# Mutations in a nanobody designed against a perlecan laminin G-like domain

The binder covered a patch of β-strands and bordering loops on a laminin G-like domain of mouse perlecan (basement membrane-specific heparan sulfate proteoglycan core protein). All structures and outcomes here were computed rather than measured, and remain unverified predictions.

Target sequence: QYGAYFYDNGFLGLPGNSFSRSLPEVPETIEFEVRTSTADGLLLWQGVVREASRSKDFISLGLQDGHLVFSYQLGSGEARLVSGDPINDGEWHRITALREGQRGSIQVDGEDLVTGRSPGPNVAVNTKDIIYIGGAPDVATLTRGKFSSGITGCIKNLVLHTARPGAPPPQPLDLQHRAQAGANTRPC

Starting nanobody: QVQLQESGGGLVQAGGSLRLSCAKSGRRFIILAAGWFRQAPGKEREFVAAINLIDKTTNYADSVKGRFTILRDKGMNTAYLQMNSLEPEDTAVYYCAARTRFDDDPRAMSFWGQGTQVTVSS

The two are predicted to dock like this:
Amino acid sequence: QYGAYFYDNGFLGLPGNSFSRSLPEVPETIEFEVRTSTADGLLLWQGVVREASRSKDFISLGLQDGHLVFSYQLGSGEARLVSGDPINDGEWHRITALREGQRGSIQVDGEDLVTGRSPGPNVAVNTKDIIYIGGAPDVATLTRGKFSSGITGCIKNLVLHTARPGAPPPQPLDLQHRAQAGANTRPC
Amino acid sequence: QVQLQESGGGLVQAGGSLRLSCAKSGRRFIILAAGWFRQAPGKEREFVAAINLIDKTTNYADSVKGRFTILRDKGMNTAYLQMNSLEPEDTAVYYCAARTRFDDDPRAMSFWGQGTQVTVSS
């Protein structure tokens, strides 16, 4: 199963180590295709869940007013990258997000890149928590109000890739095989 | 892996023109820069031109400035190389290249094509 349809605050939870973070500042890629009419909703979230001392680190993709938003917090402030056009038109869109330390970029379909950089000195996202896709059990609490719900729609051909030396080629994940948690999904 | 394949090479008379194209297939990466390099027999591979796909700035080797133009291929996220006023010393195998990571060096590349021969006769 390489695609999942999410409904009624549906979600999948993937192992937190789906990104290999044993090496600093290597490129991390998130890629998927999405089809939805949701205007505001979480697509992907990985962030510190426990009340750790100072750690507020996260990486996220979501829709706000129909636009793709790629955000991350490395401990010294957030980066926020927003697509030029909304993508909640019920058609398939290919989303690619790249982060290398503080620098990030997104591309929707074949459109121009949007890039950004988080402020300050921090370069690493320090979390091994579960990676939520499509939503989460309590999106508003998890994201501290950045999102209030997940999406209604399909996500398929999800790639989570770290470009370390010797890394295997990026391949879409088998969501059914890889998921360790989930609710309110069906194949798409 | 990004796979790159050049086309448009061949034999041309001095003073002529060629346009090289670069086809991209394979893995799904954001391409941050595209470029062209060349290697003449008995010489090291040398930089020809690059385009930064973030801000669209271009960079050229001095030997080709004013004669060659690098143009974005939006469909492939690679670049064409328009070569005008060709000279015999432009004879080389031309390689397209792409970068898939951030780097401040405009000539830094991550993946390379197989090469296409350009031969400029007198």

Numbering runs sequentially along each chain, without an antibody scheme. The patch included hydrophobic L98, I106 and L113, acidic E31, E100 and D112, and basic R103. Each step mutated the running best, initially the starting nanobody, and was compared with it.

## Step 1: F102Y

F102Y was predicted to be highly damaging. In CDR3, F102 had packed against target L98, E100, R103 and G104 and hydrogen-bonded to E100 through its backbone. Tyrosine kept that bond and added others to G104 and S105, but no longer packed on L98. The new bonds apparently could not repay burying a hydroxyl and losing hydrophobic contact.

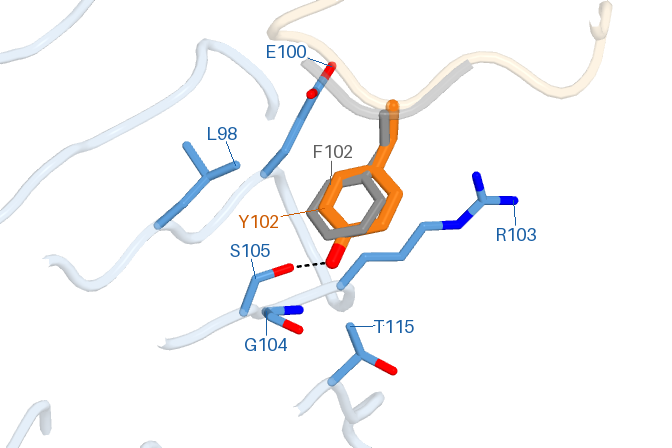
F102Y near target L98, E100 and S105, with the old side chain gray, the new one orange and target residues blue. Here and below, any dashes link polar atoms that lie close in one sampled model; the text follows the consensus of the predictions, so the two can differ.

## Step 2: L32A

Computed binding fell sharply with L32A. The CDR1 leucine had rested on target L98, which alanine was probably too short to reach. The variant had no reliable pose.

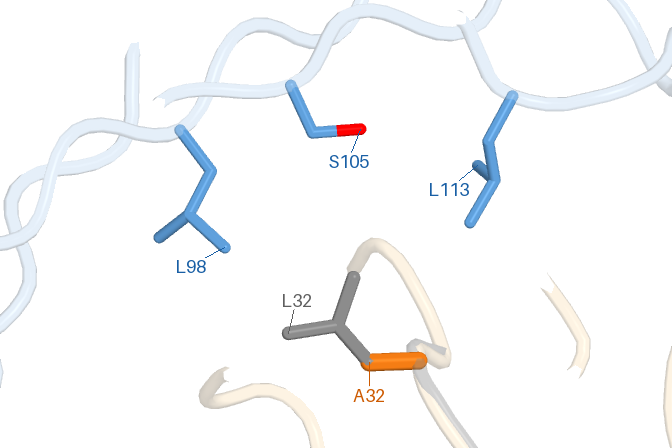
L32A overlaid near target L98, S105 and L113.

## Step 3: L32V+T100V

The calculation strongly disfavored L32V+T100V. Binder L32 had packed on target L98, while T100 in CDR3 had only grazed it. The placement of the variant was uncertain, and this step could not separate the two mutations.

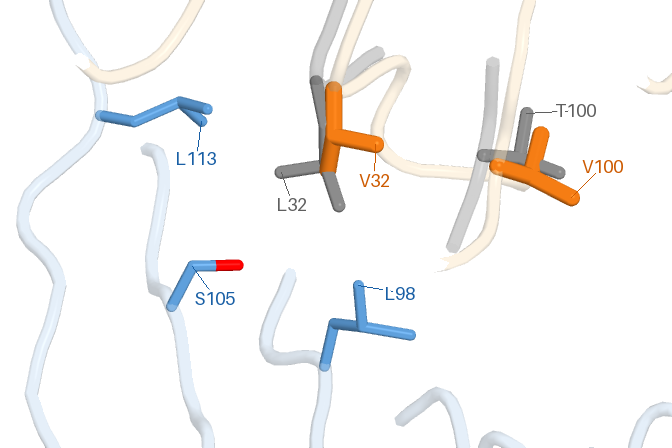
L32V+T100V near target L98, S105 and L113.

## Step 4: I30N

I30N was predicted to impair binding severely. The CDR1 isoleucine had nestled among target T96, A97, S105, I106, Q107 and L113. No dependable pose remained, plausibly because a polar amide suited this sheltered site poorly.

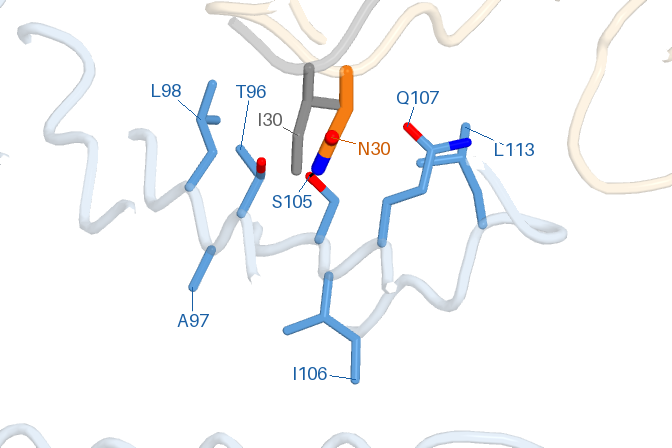
I30N among target T96, A97, I106 and L113.

## Step 5: F29M

F29M was predicted to be tolerated, with little change, and was not kept. In CDR1, F29 had lain against target H161 and P170, whereas methionine found no steady partner. The salt bridge to target E31 passed from binder R28 to R27, and the L32–L98 and K56–D112 binder–target contacts lapsed. These losses left the neutral result unexplained.

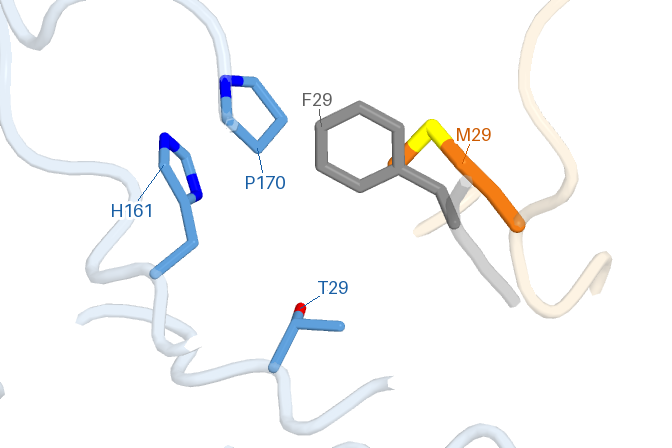
F29M near target T29, H161 and P170.

## Step 6: K56Y+D104Y

Computed binding dropped steeply with K56Y+D104Y. K56 in CDR2 had formed a salt bridge with target D112, and D104 in CDR3 another with target R103. Tyrosines could supply neither charge, and the model found no convincing pose. Either loss may have been responsible.

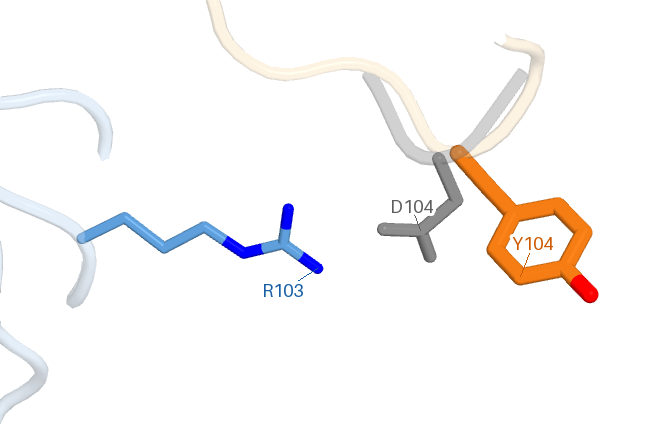
D104Y overlaid near target R103.

## Step 7: R28S+F102L

R28S+F102L was strongly disfavored by the calculation. Serine removed the CDR1 arginine's salt bridges to target E31 and E33, and leucine replaced the ring lying between target L98 and R103. With no trustworthy pose, neither mutation could be singled out.

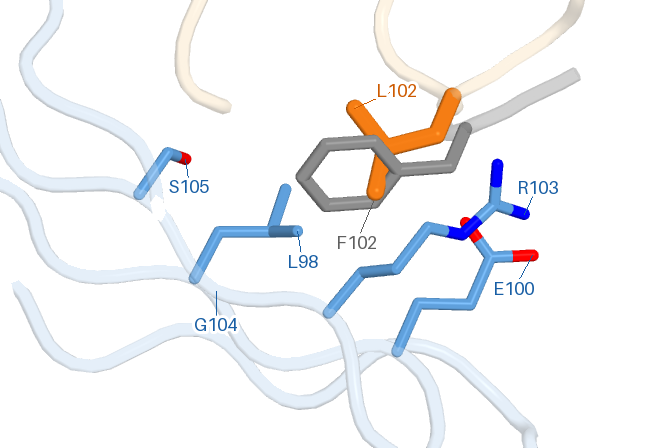
F102L near target L98, E100 and R103.

## Step 8: R101N

R101N was predicted to be very damaging. The CDR3 arginine had packed on target P27 and E100 and formed a salt bridge with the latter. Asparagine offered neither its reach nor its charge, and the binder could not be placed reliably.

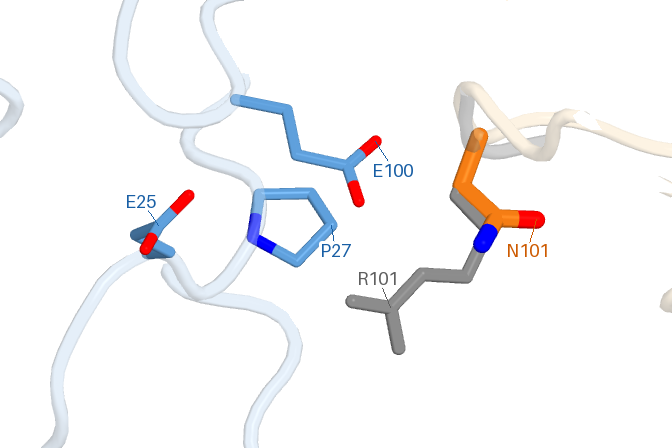
R101N near target E25, P27 and E100.

## Step 9: R101T

Computed binding went down with R101T. Threonine only brushed target P27 and E100, the salt bridge disappeared, and binder L32 lost its packing on target L98. A long, positive side chain again seemed preferable, although the contacts did not show why threonine cost less than asparagine.

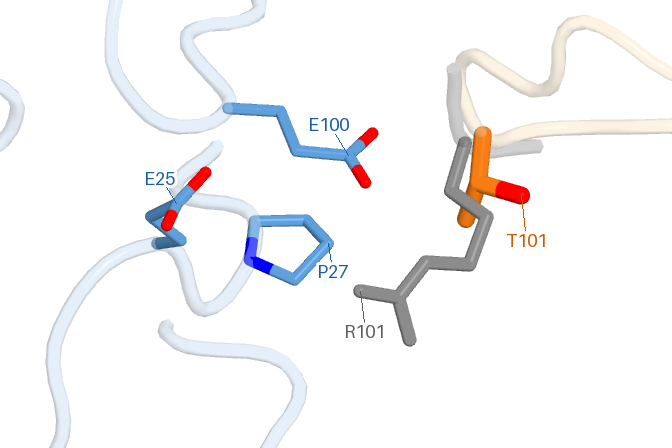
R101T near target E25, P27 and E100.

## Step 10: R27N+R28L

R27N+R28L was predicted to improve binding and became the running best. In CDR1, N27 packed on target P170 as arginine had. L28 still packed on target E31 but gave up the salt bridges to E31 and E33, while binder L32 loosened from target L98. R28 had also sat near the positive target R94, so relief of repulsion may have helped, though neither mutation was tested alone.

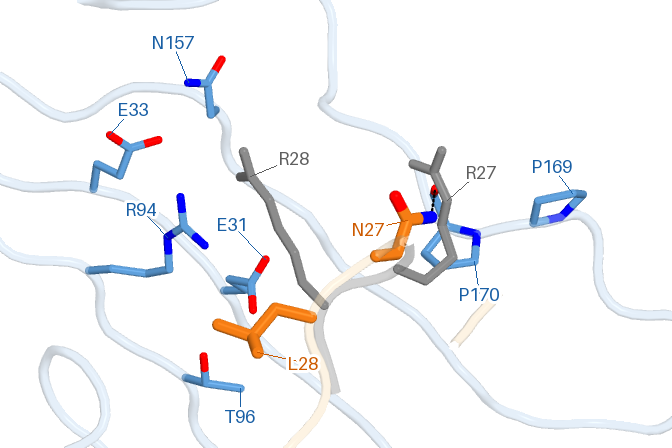
R27N+R28L near target E31, E33, R94 and P170.

## Step 11: I54L

I54L left computed binding essentially unchanged and was not adopted. In CDR2, isoleucine had packed on target T115, and leucine reached L113 as well. Binder L32 regained target L98 while binder I30 lost target A97, suggesting an even trade in packing.

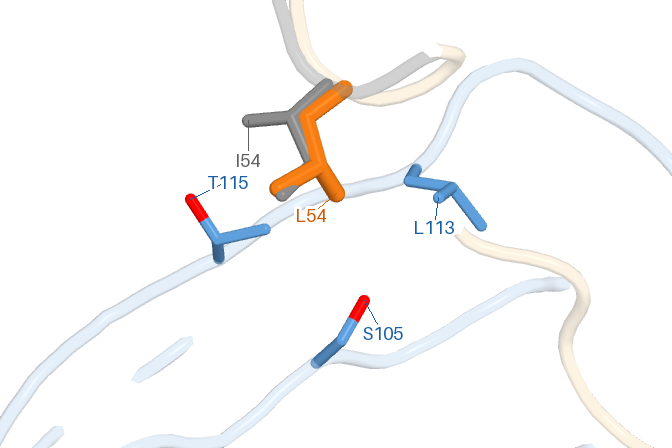
I54L near target S105, L113 and T115.

## Step 12: I54V+K56R

I54V+K56R was predicted to impair binding. Valine kept the contact with target T115 and added L113, but arginine failed to hold lysine's salt bridge to target D112. Binder F102 also traded target L98 for T115. Either lost contact could have mattered, and the mutations were not separated.

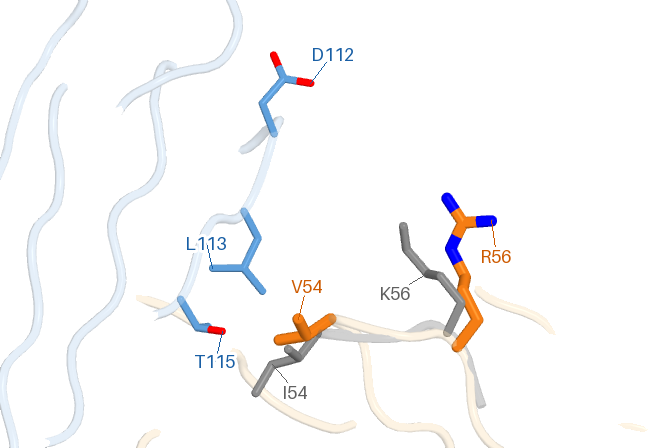
I54V+K56R near target D112, L113 and T115.

## Step 13: L32V

On its own, L32V was predicted to be highly damaging and left no credible pose. In the running best, L32 only skimmed target L98, S105 and L113, so its contacts hardly explained so large an effect. Together with L32A, this suggested that leucine's length helped fill the interface or shape CDR1.

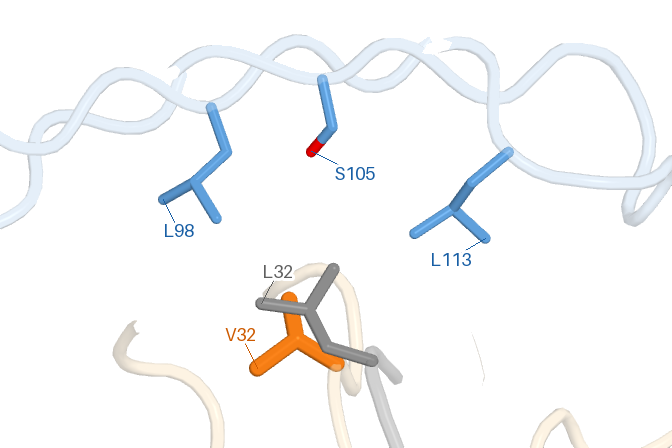
L32V near target L98, S105 and L113.

## Step 14: R101G

Computed binding fell heavily with R101G. Glycine barely reached target E100, losing both the salt bridge and the packing on P27. Added flexibility in CDR3 may have compounded the loss.

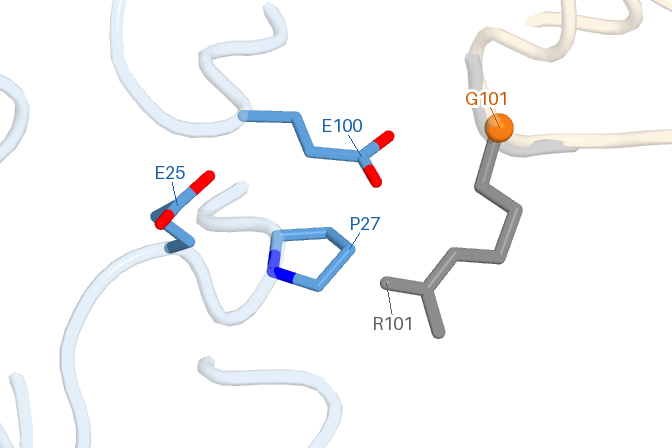
R101G near target E25, P27 and E100.

## Step 15: T100F

The calculation strongly disfavored T100F. Threonine had lightly touched target L98, and the larger ring added only glancing contacts with P27 and A163. Binder F102 meanwhile came away from target L98, suggesting that the extra bulk disturbed CDR3.

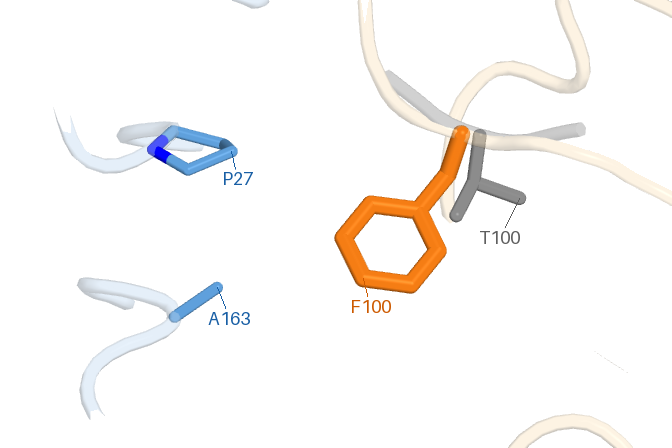
T100F near target P27 and A163.

## Step 16: L28G

L28G was predicted to be advantageous and became the running best. Leucine had packed on target E31, whereas glycine formed backbone hydrogen bonds to target T29 and E31. Binder L32 regained its packing on target L98, although I30 lost target Q107. Removing the side chain probably let the CDR1 backbone approach the target strand.

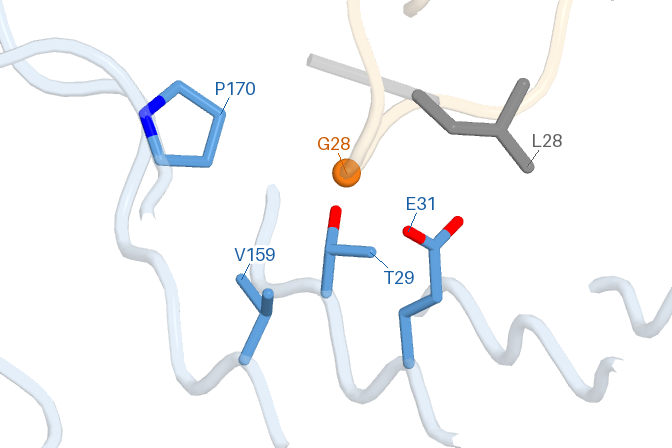
L28G overlaid near target T29, E31, V159 and P170.

## Step 17: F102M+D104Q

F102M+D104Q was predicted to impair binding greatly. Methionine kept target R103 and G104 but lost L98 and E100, including the backbone bond, and glutamine lost the salt bridge to R103. In CDR1, I30 and L32 both left target L98, and I30 ceded L113 to L32 while regaining Q107. The disruption thus spread beyond CDR3, with neither mutation isolated.

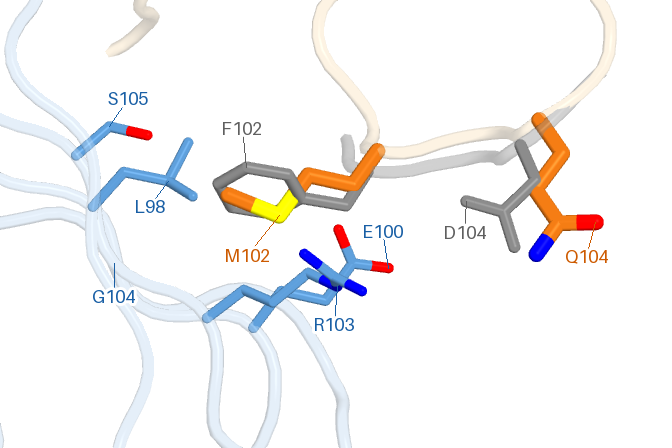
F102M+D104Q near target L98, E100 and R103.

## Step 18: L53I+R101E

Computed binding went down sharply with L53I+R101E, and the pose became uncertain. L53 in CDR2 had only grazed target L113, whereas R101E reversed a charge that had paired with target E100. Repulsion was a likely cause, consistent with the other substitutions of R101, but L53I may have contributed.

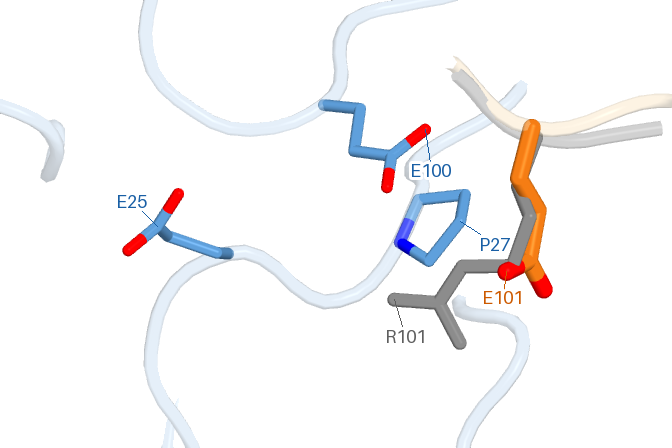
R101E near target E25, P27 and E100.

## Final design

The best design came from step 16 and carried R27N+R28G relative to the start. Its predicted binding was far better, and its interface was modelled with confidence.

Final sequence: QVQLQESGGGLVQAGGSLRLSCAKSGNGFIILAAGWFRQAPGKEREFVAAINLIDKTTNYADSVKGRFTILRDKGMNTAYLQMNSLEPEDTAVYYCAARTRFDDDPRAMSFWGQGTQVTVSS

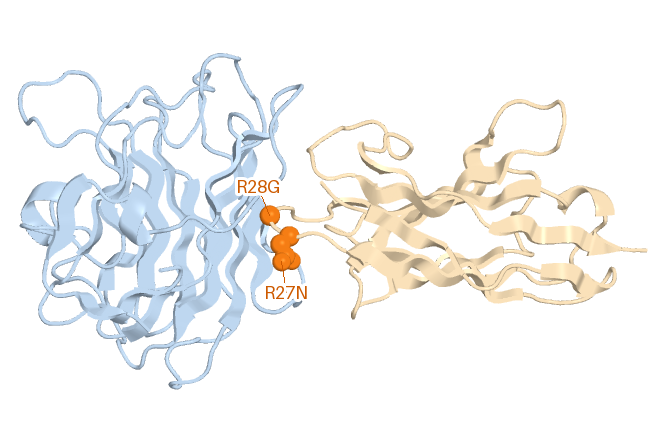
The final complex, with the target pale blue, the binder pale orange and side chains that differ from the start as orange spheres.

## What the target wants from a binder

The predictions favored a hydrophobic center, with binder I30, L32 and F102 gathered around target L98 and its neighboring strands. Shortening L32 or adding polarity at 30 or 102 was costly, even when new hydrogen bonds formed.

Around this center, they favored a long, positive side chain at binder 101, facing target E100. The final design also paired K56 and framework R72 with target D112, and D104 with target R103. Changes to K56 or D104 were disfavored, but were only tested alongside other mutations.

At binder 28, glycine was favored, with its backbone bonded to target T29 and E31. The original arginine's salt bridges, close to target R94, were dispensable. Positions 29 and 54 tolerated methionine and leucine, respectively, whereas the predictions argued against a bulky ring at binder 100.